Student: Which surface of the target, a fibroblast growth factor from Panheteroptera, does this minibinder cover?

Target: MDEIDDIHYGNPHYGYRMRLFSRTGHHLTILPNEKVLGINDDSGDLAEYEILEFTSAGDVGEVRIRGVYTNLYLSMDEEGNLYGEENPRDEATIFKESTLGQYNTYLSKKYADKNWYVGIKKNGKPKPAHRTALGQNAIKFLPIRIE

Starting binder: DDDDDDDSELGRLINRVFDLVAELVREFGVFTSRELRRLARLINQGRYEDFFDEFFADLSGVGRRSYARRLSREQRRLLRRARREARREERRRR

Predicted structure:
Amino acid sequence: MDEIDDIHYGNPHYGYRMRLFSRTGHHLTILPNEKVLGINDDSGDLAEYEILEFTSAGDVGEVRIRGVYTNLYLSMDEEGNLYGEENPRDEATIFKESTLGQYNTYLSKKYADKNWYVGIKKNGKPKPAHRTALGQNAIKFLPIRIE
Amino acid sequence: DDDDDDDSELGRLINRVFDLVAELVREFGVFTSRELRRLARLINQGRYEDFFDEFFADLSGVGRRSYARRLSREQRRLLRRARREARREERRRR
């Protein structure tokens, strides 16, 4: 039925390649070895791993975030650590995208009851999710369109 | 620990300035990802005068000068206040 199809369109980032800027001064990066970190080197060999694509995970406001060159999906394990996941259908790859002031936040859907956010520390290391909270700079992101 | 946010008076003013940066990005697409990274790095290093120099230089780039004119009186006042406070803090450290 035609009414259902209109609900899925609404994220302005779909169909674009993006960098995800962390307020802490990094681009979120998914490496081929499945490590996730923030990179602040403007011309390093890792620049291609900053290129991401956002896709709908089905529900409004729920996204998956894919590293374009690695085809790994941003994911969170049961200890609250970020990693790149090969299986795009894994529930741990779903994040609830919300606006916080001028920024976006990404709450793990699988661990939402724990309030576990994606976070990048000032030193570029992922912030363990159990140390994340609303109000921190570490959980604030700006999606930036490439092109 | 570098993980903690700065909640001093200067830290709060700088956060408000960076919220303006984010607004310009989100509403108008001003600042490239490279420029954003550079601005944040300068703040993290405590290089506030360089941050303001870079901010205004980036805003004055080709195709962006109209956004500098669109800053509200309140936003311009915030920028002046934050810059003045950053200079005061630098003098105290000397």
């Amino acid at each position: 039925m035609d009414e259902i199809d209109d609900i899925h369109y609404g994220n302005p980032h779909y169909g674009y390649r993006m960098r995800l800027f962390s307020r802490t001064g990094h681009h979120l990066t998914i490496l081929p070895n499945e490590k996730v970190l923030g990179i602040n080197d403007d011309s390093g060999d890792l620049a291609e791993y900053e290129i991401l694509e956002f896709t709908s995970a089905g529900d409004v406001g729920e996204v998956r975030i894919r590293g374009v060159y690695t085809n790994l999906y941003l994911s969170m394990d049961e200890e609250g650590n970020l990693y790149g996941e090969e299986n795009p259908r894994d529930e741990a790859t779903i994040f609830k995208e919300s606006t916080l002031g001028q920024y976006n936040t990404y709450l793990s859907k699988k661990y939402a009851d724990k309030n576990w956010y994606v976070g990048i520390k000032k030193n570029g290391k992922p912030k363990p999710a159990h140390r994340t909270a609303l109000g921190q700079n570490a959980i604030k992101f700006l999606p930036i369109r490439i092109e | 620990d570098d993980d903690d946010d700065d909640d001093s008076e200067l830290g709060r003013l700088i956060n408000r300035v960076f919220d303006l940066v984010a607004e310009l990005v989100r509403e108008f697409g001003v600042f490239t990802s490279r420029e954003l990274r550079r601005l944040a790095r300068l703040i993290n290093q405590g290089r506030y005068e360089d941050f303001f120099d870079e901010f205004f230089a980036d805003l004055s780039g080709v195709g962006r000068r109209s956004y500098a004119r669109r800053l509200s009186r309140e936003q311009r006042r915030l920028l002046r206040r934050a810059r003045r406070e950053a200079r005061r803090e630098e003098r105290r450290r000397r």

Tutor: Its first two helices cover a hydrophobic patch of strands, formed by the target's Phe21, Tyr103, Leu142 and Ile144. Beside it lie the target's basic Arg23 and acidic Asp42 and Glu50, while the binder's acidic N-terminal tail reaches target Lys121, Lys122 and Lys127. Every structure and outcome here is computed, not measured.

Student: The first round edits the binder with Asn15Gly + Phe18Ile + Glu23Leu + Glu90Ala. What happens?

Tutor: Predicted binding is improved, and this becomes the baseline. In helix 1, Gly15 trades side-chain hydrogen bonds to target Arg23 and Asn137 for a backbone bond to Arg23. Ile18 still packs against Arg23 but leaves target Phe21. Leu23 touches target Gln102 as the glutamate did, and position 90 is off the interface. No single edit can take the credit.

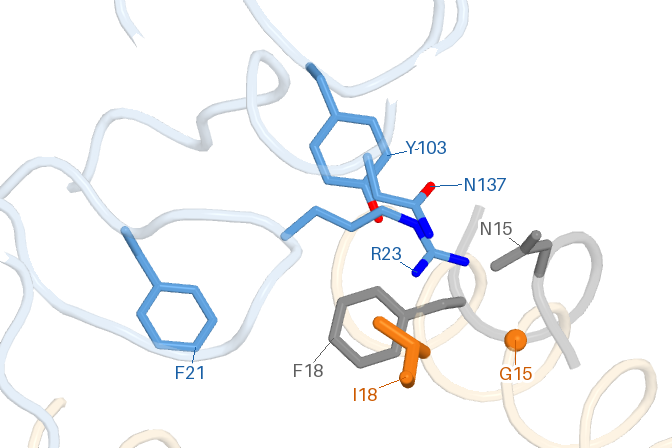
Phe18Ile and Asn15Gly near target Phe21, Arg23, Tyr103 and Asn137, with old side chains gray, new ones orange and target residues blue. Dashes in these pictures mark polar contacts in a single prediction; the discussion ignores those that don't recur across predictions.

Student: What about Ile18Glu + Arg26Tyr + Arg37Asn + Arg41Asn?

Tutor: Computed binding goes down sharply. Glu18 gains a salt bridge to target Arg23, but Tyr26 loses hydrogen bonds to target Gln102 and Asn104. In helix 2, the asparagines give up the arginines' salt bridges to target Glu50 and Asp42, probably a costly exchange.

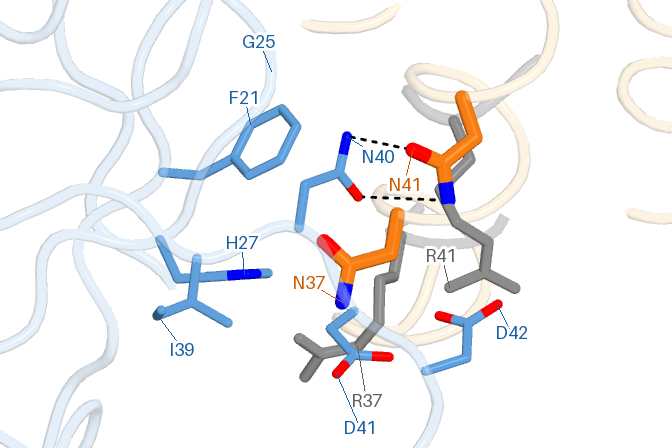
Arg37Asn and Arg41Asn near target His27, Asn40, Asp41 and Asp42.

Student: And Asp4Ala + Ala40Gly?

Tutor: The pair is predicted to strengthen binding, and both edits join the baseline. Tail position 4 bonds to target Lys122 through its backbone, which alanine preserves. Gly40 only grazes target Phe21 and Gly25, where alanine packed. Binder Asp3 and Asn44 gain contacts with Lys122, so perhaps the smaller residues let their neighbours settle closer.

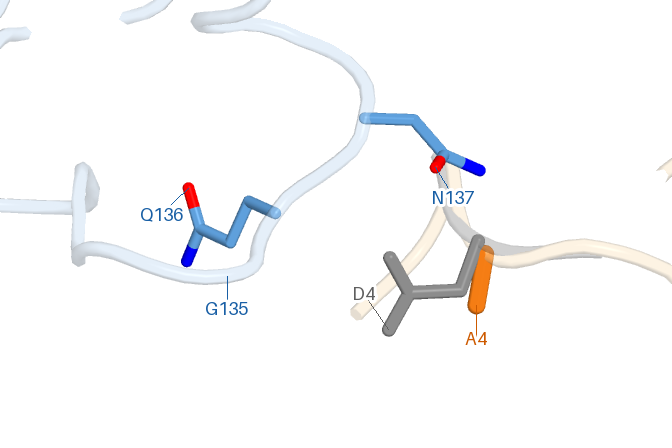
Asp4Ala near target Gly135, Gln136 and Asn137.

Student: How does Asp19Pro + Leu36Gln fare?

Tutor: It is predicted to bind far more weakly, and the pose shifts. Pro19 packs against the target but loses aspartate's salt bridge to Arg23 and hydrogen bonds to Gln102 and Tyr103. Proline may also distort helix 1. In helix 2, polar Gln36 abandons target Phe21, a natural partner for leucine.

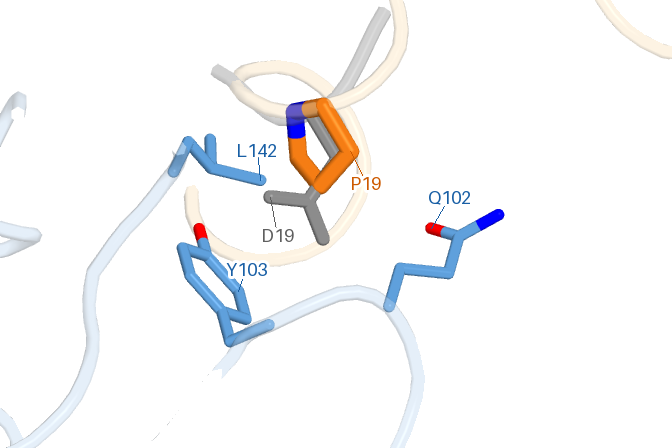
Asp19Pro near target Gln102, Tyr103 and Leu142, with the old binder laid onto the new pose.

Student: What comes of Asp3Ile + Ile18Leu?

Tutor: Predicted binding is greatly reduced. Asp3 lay against target Lys121 and Lys122 and paired with Lys127, whereas uncharged Ile3 touches only Gln136. Leu18 exchanges packing on target Arg23 for a backbone bond to Tyr103. The tail seems to lose an anchor, though either edit could matter.

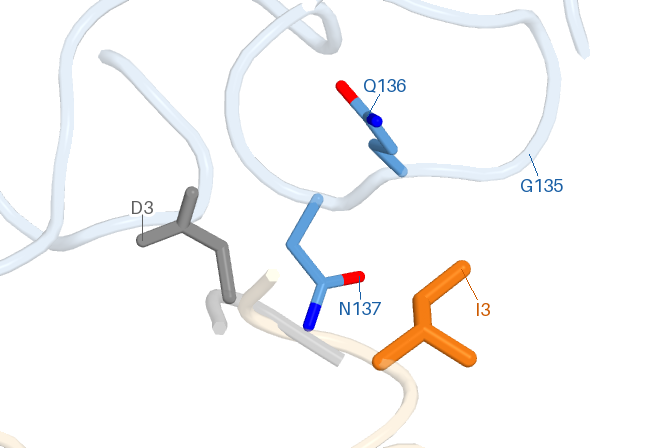
Asp3Ile near target Gly135, Gln136 and Asn137, with the old binder laid onto the new pose.

Student: Suppose we take Asp3Glu + Ile18Glu + Arg37Glu + Arg41Glu?

Tutor: That underperforms badly in silico. Glu3 keeps its charge yet loses the target's lysines, suggesting that length matters too. Glu18 again pairs with target Arg23, but Glu37 sits near the like charge of target Glu50, and Glu41 has no lasting contact. Acids appear ill suited to that acidic patch.

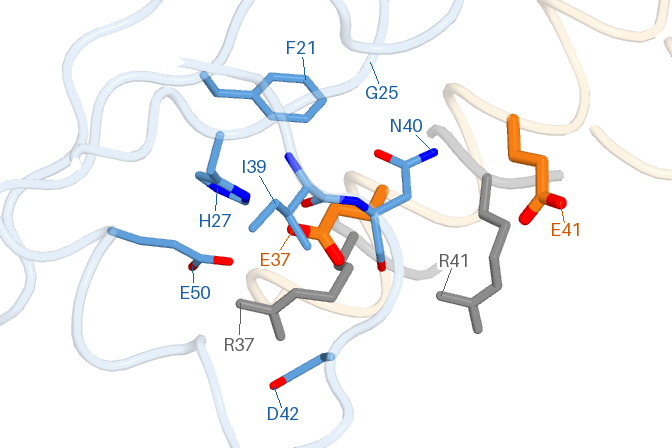
Arg37Glu and Arg41Glu near target His27, Asn40, Asp42 and Glu50.

Student: And Asp1Leu + Asp3Lys?

Tutor: Computed binding goes down. Both aspartates formed salt bridges with target Lys127, and neither replacement holds any steady contact. A lysine-rich surface plausibly offers little to leucine and repels another lysine.

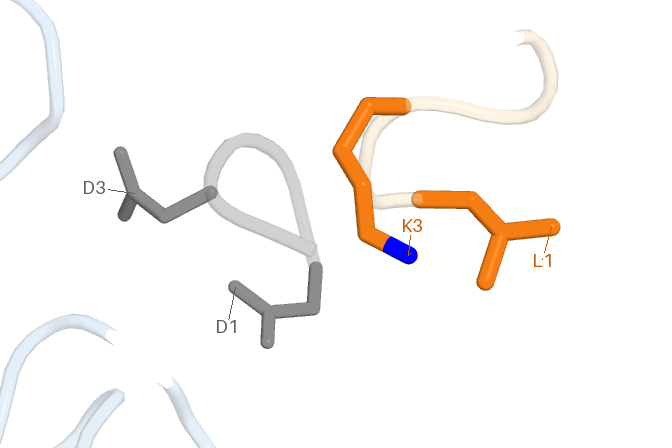
Asp3Lys and Asp1Leu, with the old binder laid onto the new pose and no target residue close enough to draw.

Student: What does Asp19Gly + Ser33Gln + Leu36Glu + Arg37Glu do?

Tutor: It is predicted to weaken binding severely. No reliable pose emerges, so the new contacts are unknown. The edits remove Asp19's polar network, Ser33's hydrogen bonds to target Arg19 and His27, Leu36's packing on target Phe21 and Arg37's pairing with target Glu50.

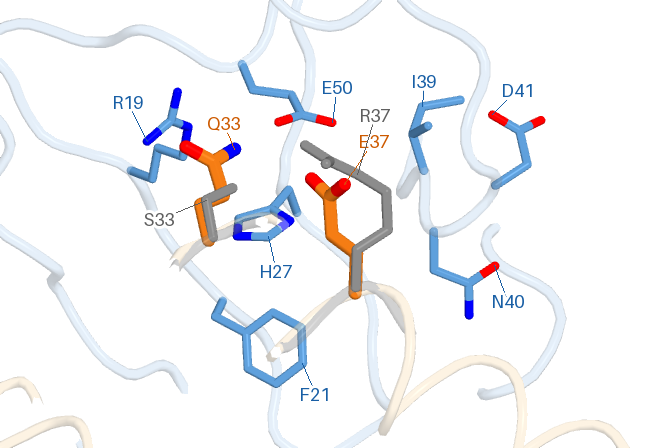
Arg37Glu and Ser33Gln near target Arg19, His27 and Glu50, with the variant laid onto the earlier pose.

Student: How about Asp5Phe + Gly15Asn + Arg16Ala + Gly40Lys?

Tutor: Predicted binding is much reduced. Phe5 loses aspartate's links to target Arg23 and Asn137, while position 16 has no steady contact either way. Asn15 adds a hydrogen bond to Arg23, and Lys40 packs on target Phe21, Thr24 and Gly25. However, binder Asp3 slips from target Lys121 and Lys122, so a loosened tail may outweigh those gains.

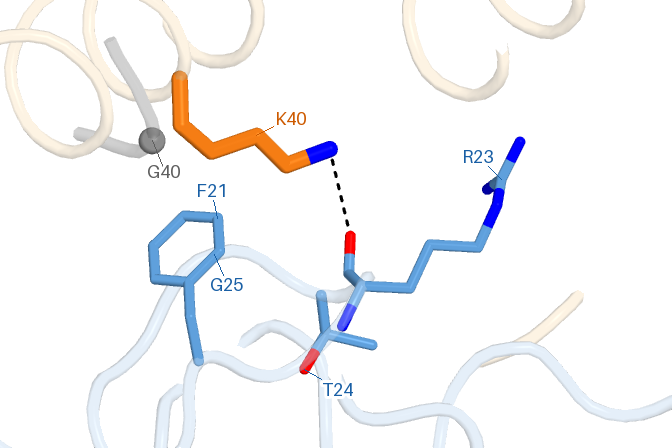
Gly40Lys near target Phe21, Arg23, Thr24 and Gly25.

Student: What follows from Ile18Phe + Asp58Leu?

Tutor: This variant underperforms in silico by a wide margin. Phe18 regains target Phe21, while binder Asp3 loses target Lys122 and binder Val25 loses target Ile144. Position 58, in helix 3, stays off the interface. These contacts do not readily explain so large a drop.

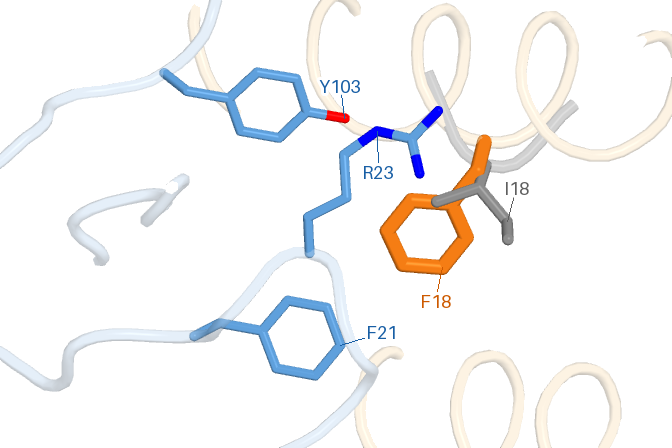
Ile18Phe near target Phe21, Arg23 and Tyr103.

Student: And Asp19Tyr + Arg41Asn?

Tutor: Computed binding goes down steeply, with no trustworthy pose. Tyrosine cannot replace Asp19's salt bridge to target Arg23, nor asparagine Arg41's to target Asp42. Losing a charge pair on each helix may be too much.

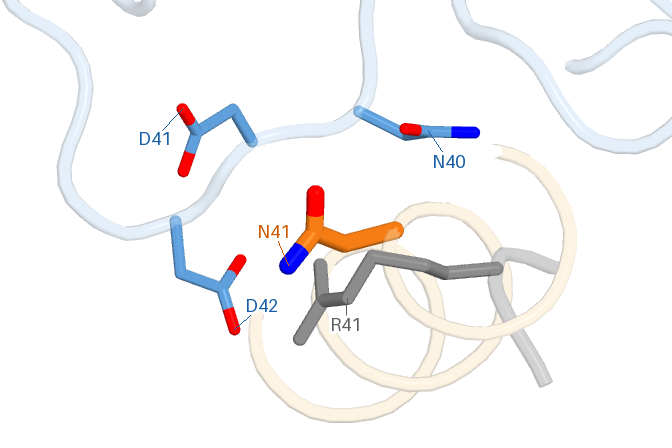
Arg41Asn near target Asn40, Asp41 and Asp42.

Student: What is the result of Asp5Ser + Arg37Leu?

Tutor: It is predicted to bind more weakly. Ser5 lets go of target Arg23 and Asn137, and other tail contacts fade. Leu37 packs against target Phe21, His27, Asn40 and Asp42 but cannot pair with Glu50. Packing apparently does not repay the lost charges.

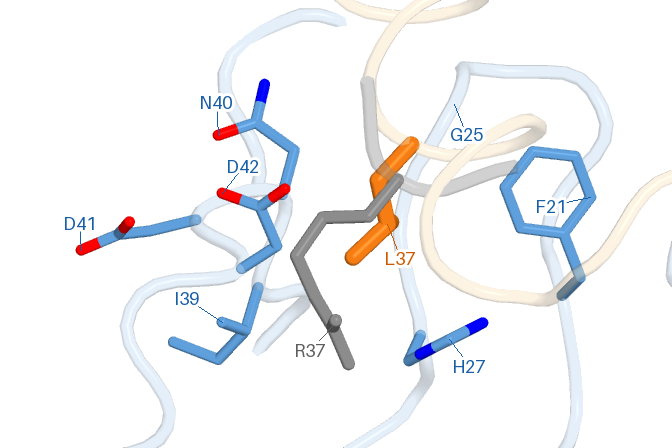
Arg37Leu near target Phe21, His27, Asn40 and Asp42.

Student: What about Leu36Val + Gly40Trp?

Tutor: The pair is predicted to weaken binding. Val36 keeps target Phe21 and adds Ile144, while bulky Trp40 packs only on target Gly25. Binder Arg41 loses its hydrogen bond to target Asn40, hinting that the bulk disturbs how helix 2 sits.

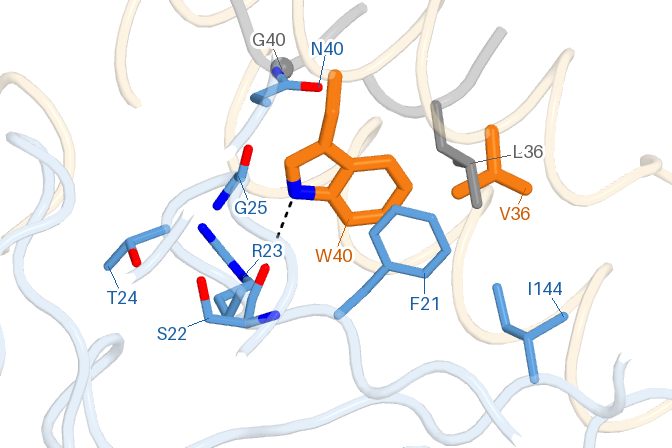
Gly40Trp and Leu36Val near target Phe21, Gly25, Asn40 and Ile144.

Student: And Val25Thr + Arg37His?

Tutor: Predicted binding is reduced. In helix 1, the more polar Thr25 keeps target Leu142 but loses Ile144. His37 hydrogen-bonds to target His27 and Glu50, yet, being mostly neutral, forms no salt bridge. Either loss could be responsible.

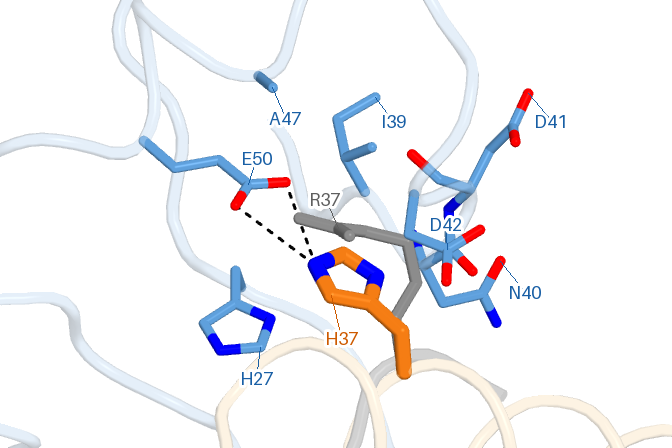
Arg37His near target His27, Asn40, Asp42 and Glu50.

Student: How does Asp5Lys + Ala22Asp do?

Tutor: It is predicted to bind much more weakly, and no dependable pose is found. Lys5 puts a positive charge where aspartate paired with target Arg23. Asp22 puts a charge where helix 1's alanine nestled against target Gln102, Tyr103 and Leu142. Both are plausible mismatches.

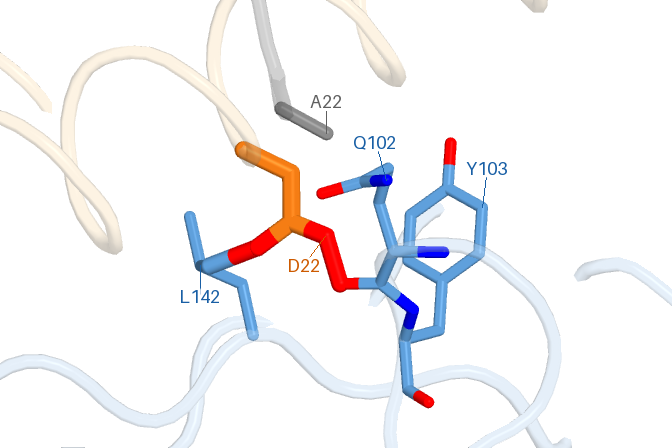
Ala22Asp near target Gln102, Tyr103 and Leu142.

Student: Which design is best overall?

Tutor: The baseline from round three, carrying Asp4Ala + Asn15Gly + Phe18Ile + Glu23Leu + Ala40Gly + Glu90Ala. It outperforms the start in silico, with a confidently predicted interface.

Final binder: DDDADDDSELGRLIGRVIDLVALLVREFGVFTSRELRRLGRLINQGRYEDFFDEFFADLSGVGRRSYARRLSREQRRLLRRARREARREARRRR

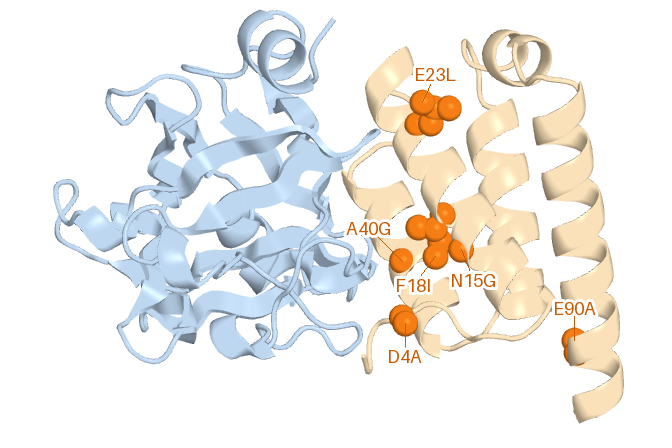
The final complex, with the target pale blue, the binder pale orange and side chains that differ from the start as orange spheres.

Student: So what does this target want from a binder?

Tutor: Every round combines edits, so these preferences are inferences. The predictions favor matched charges around a hydrophobic centre. Binder Asp1 and Asp3 meet target Lys127, Asp5 and Asp19 meet target Arg23, and Arg37 and Arg41 meet target Glu50 and Asp42.

Between them, the predictions favor nonpolar Ala22, Val25 and Leu36 on the target's hydrophobic strands, Ile18 against its Arg23, and glycine at binder positions 15 and 40. Binder Arg26 and Ser33 add hydrogen bonds at the edges.

They disfavor removing or reversing the paired charges, putting polar groups on the hydrophobic patch, and adding bulk at position 40, even when the new side chain makes extra contacts.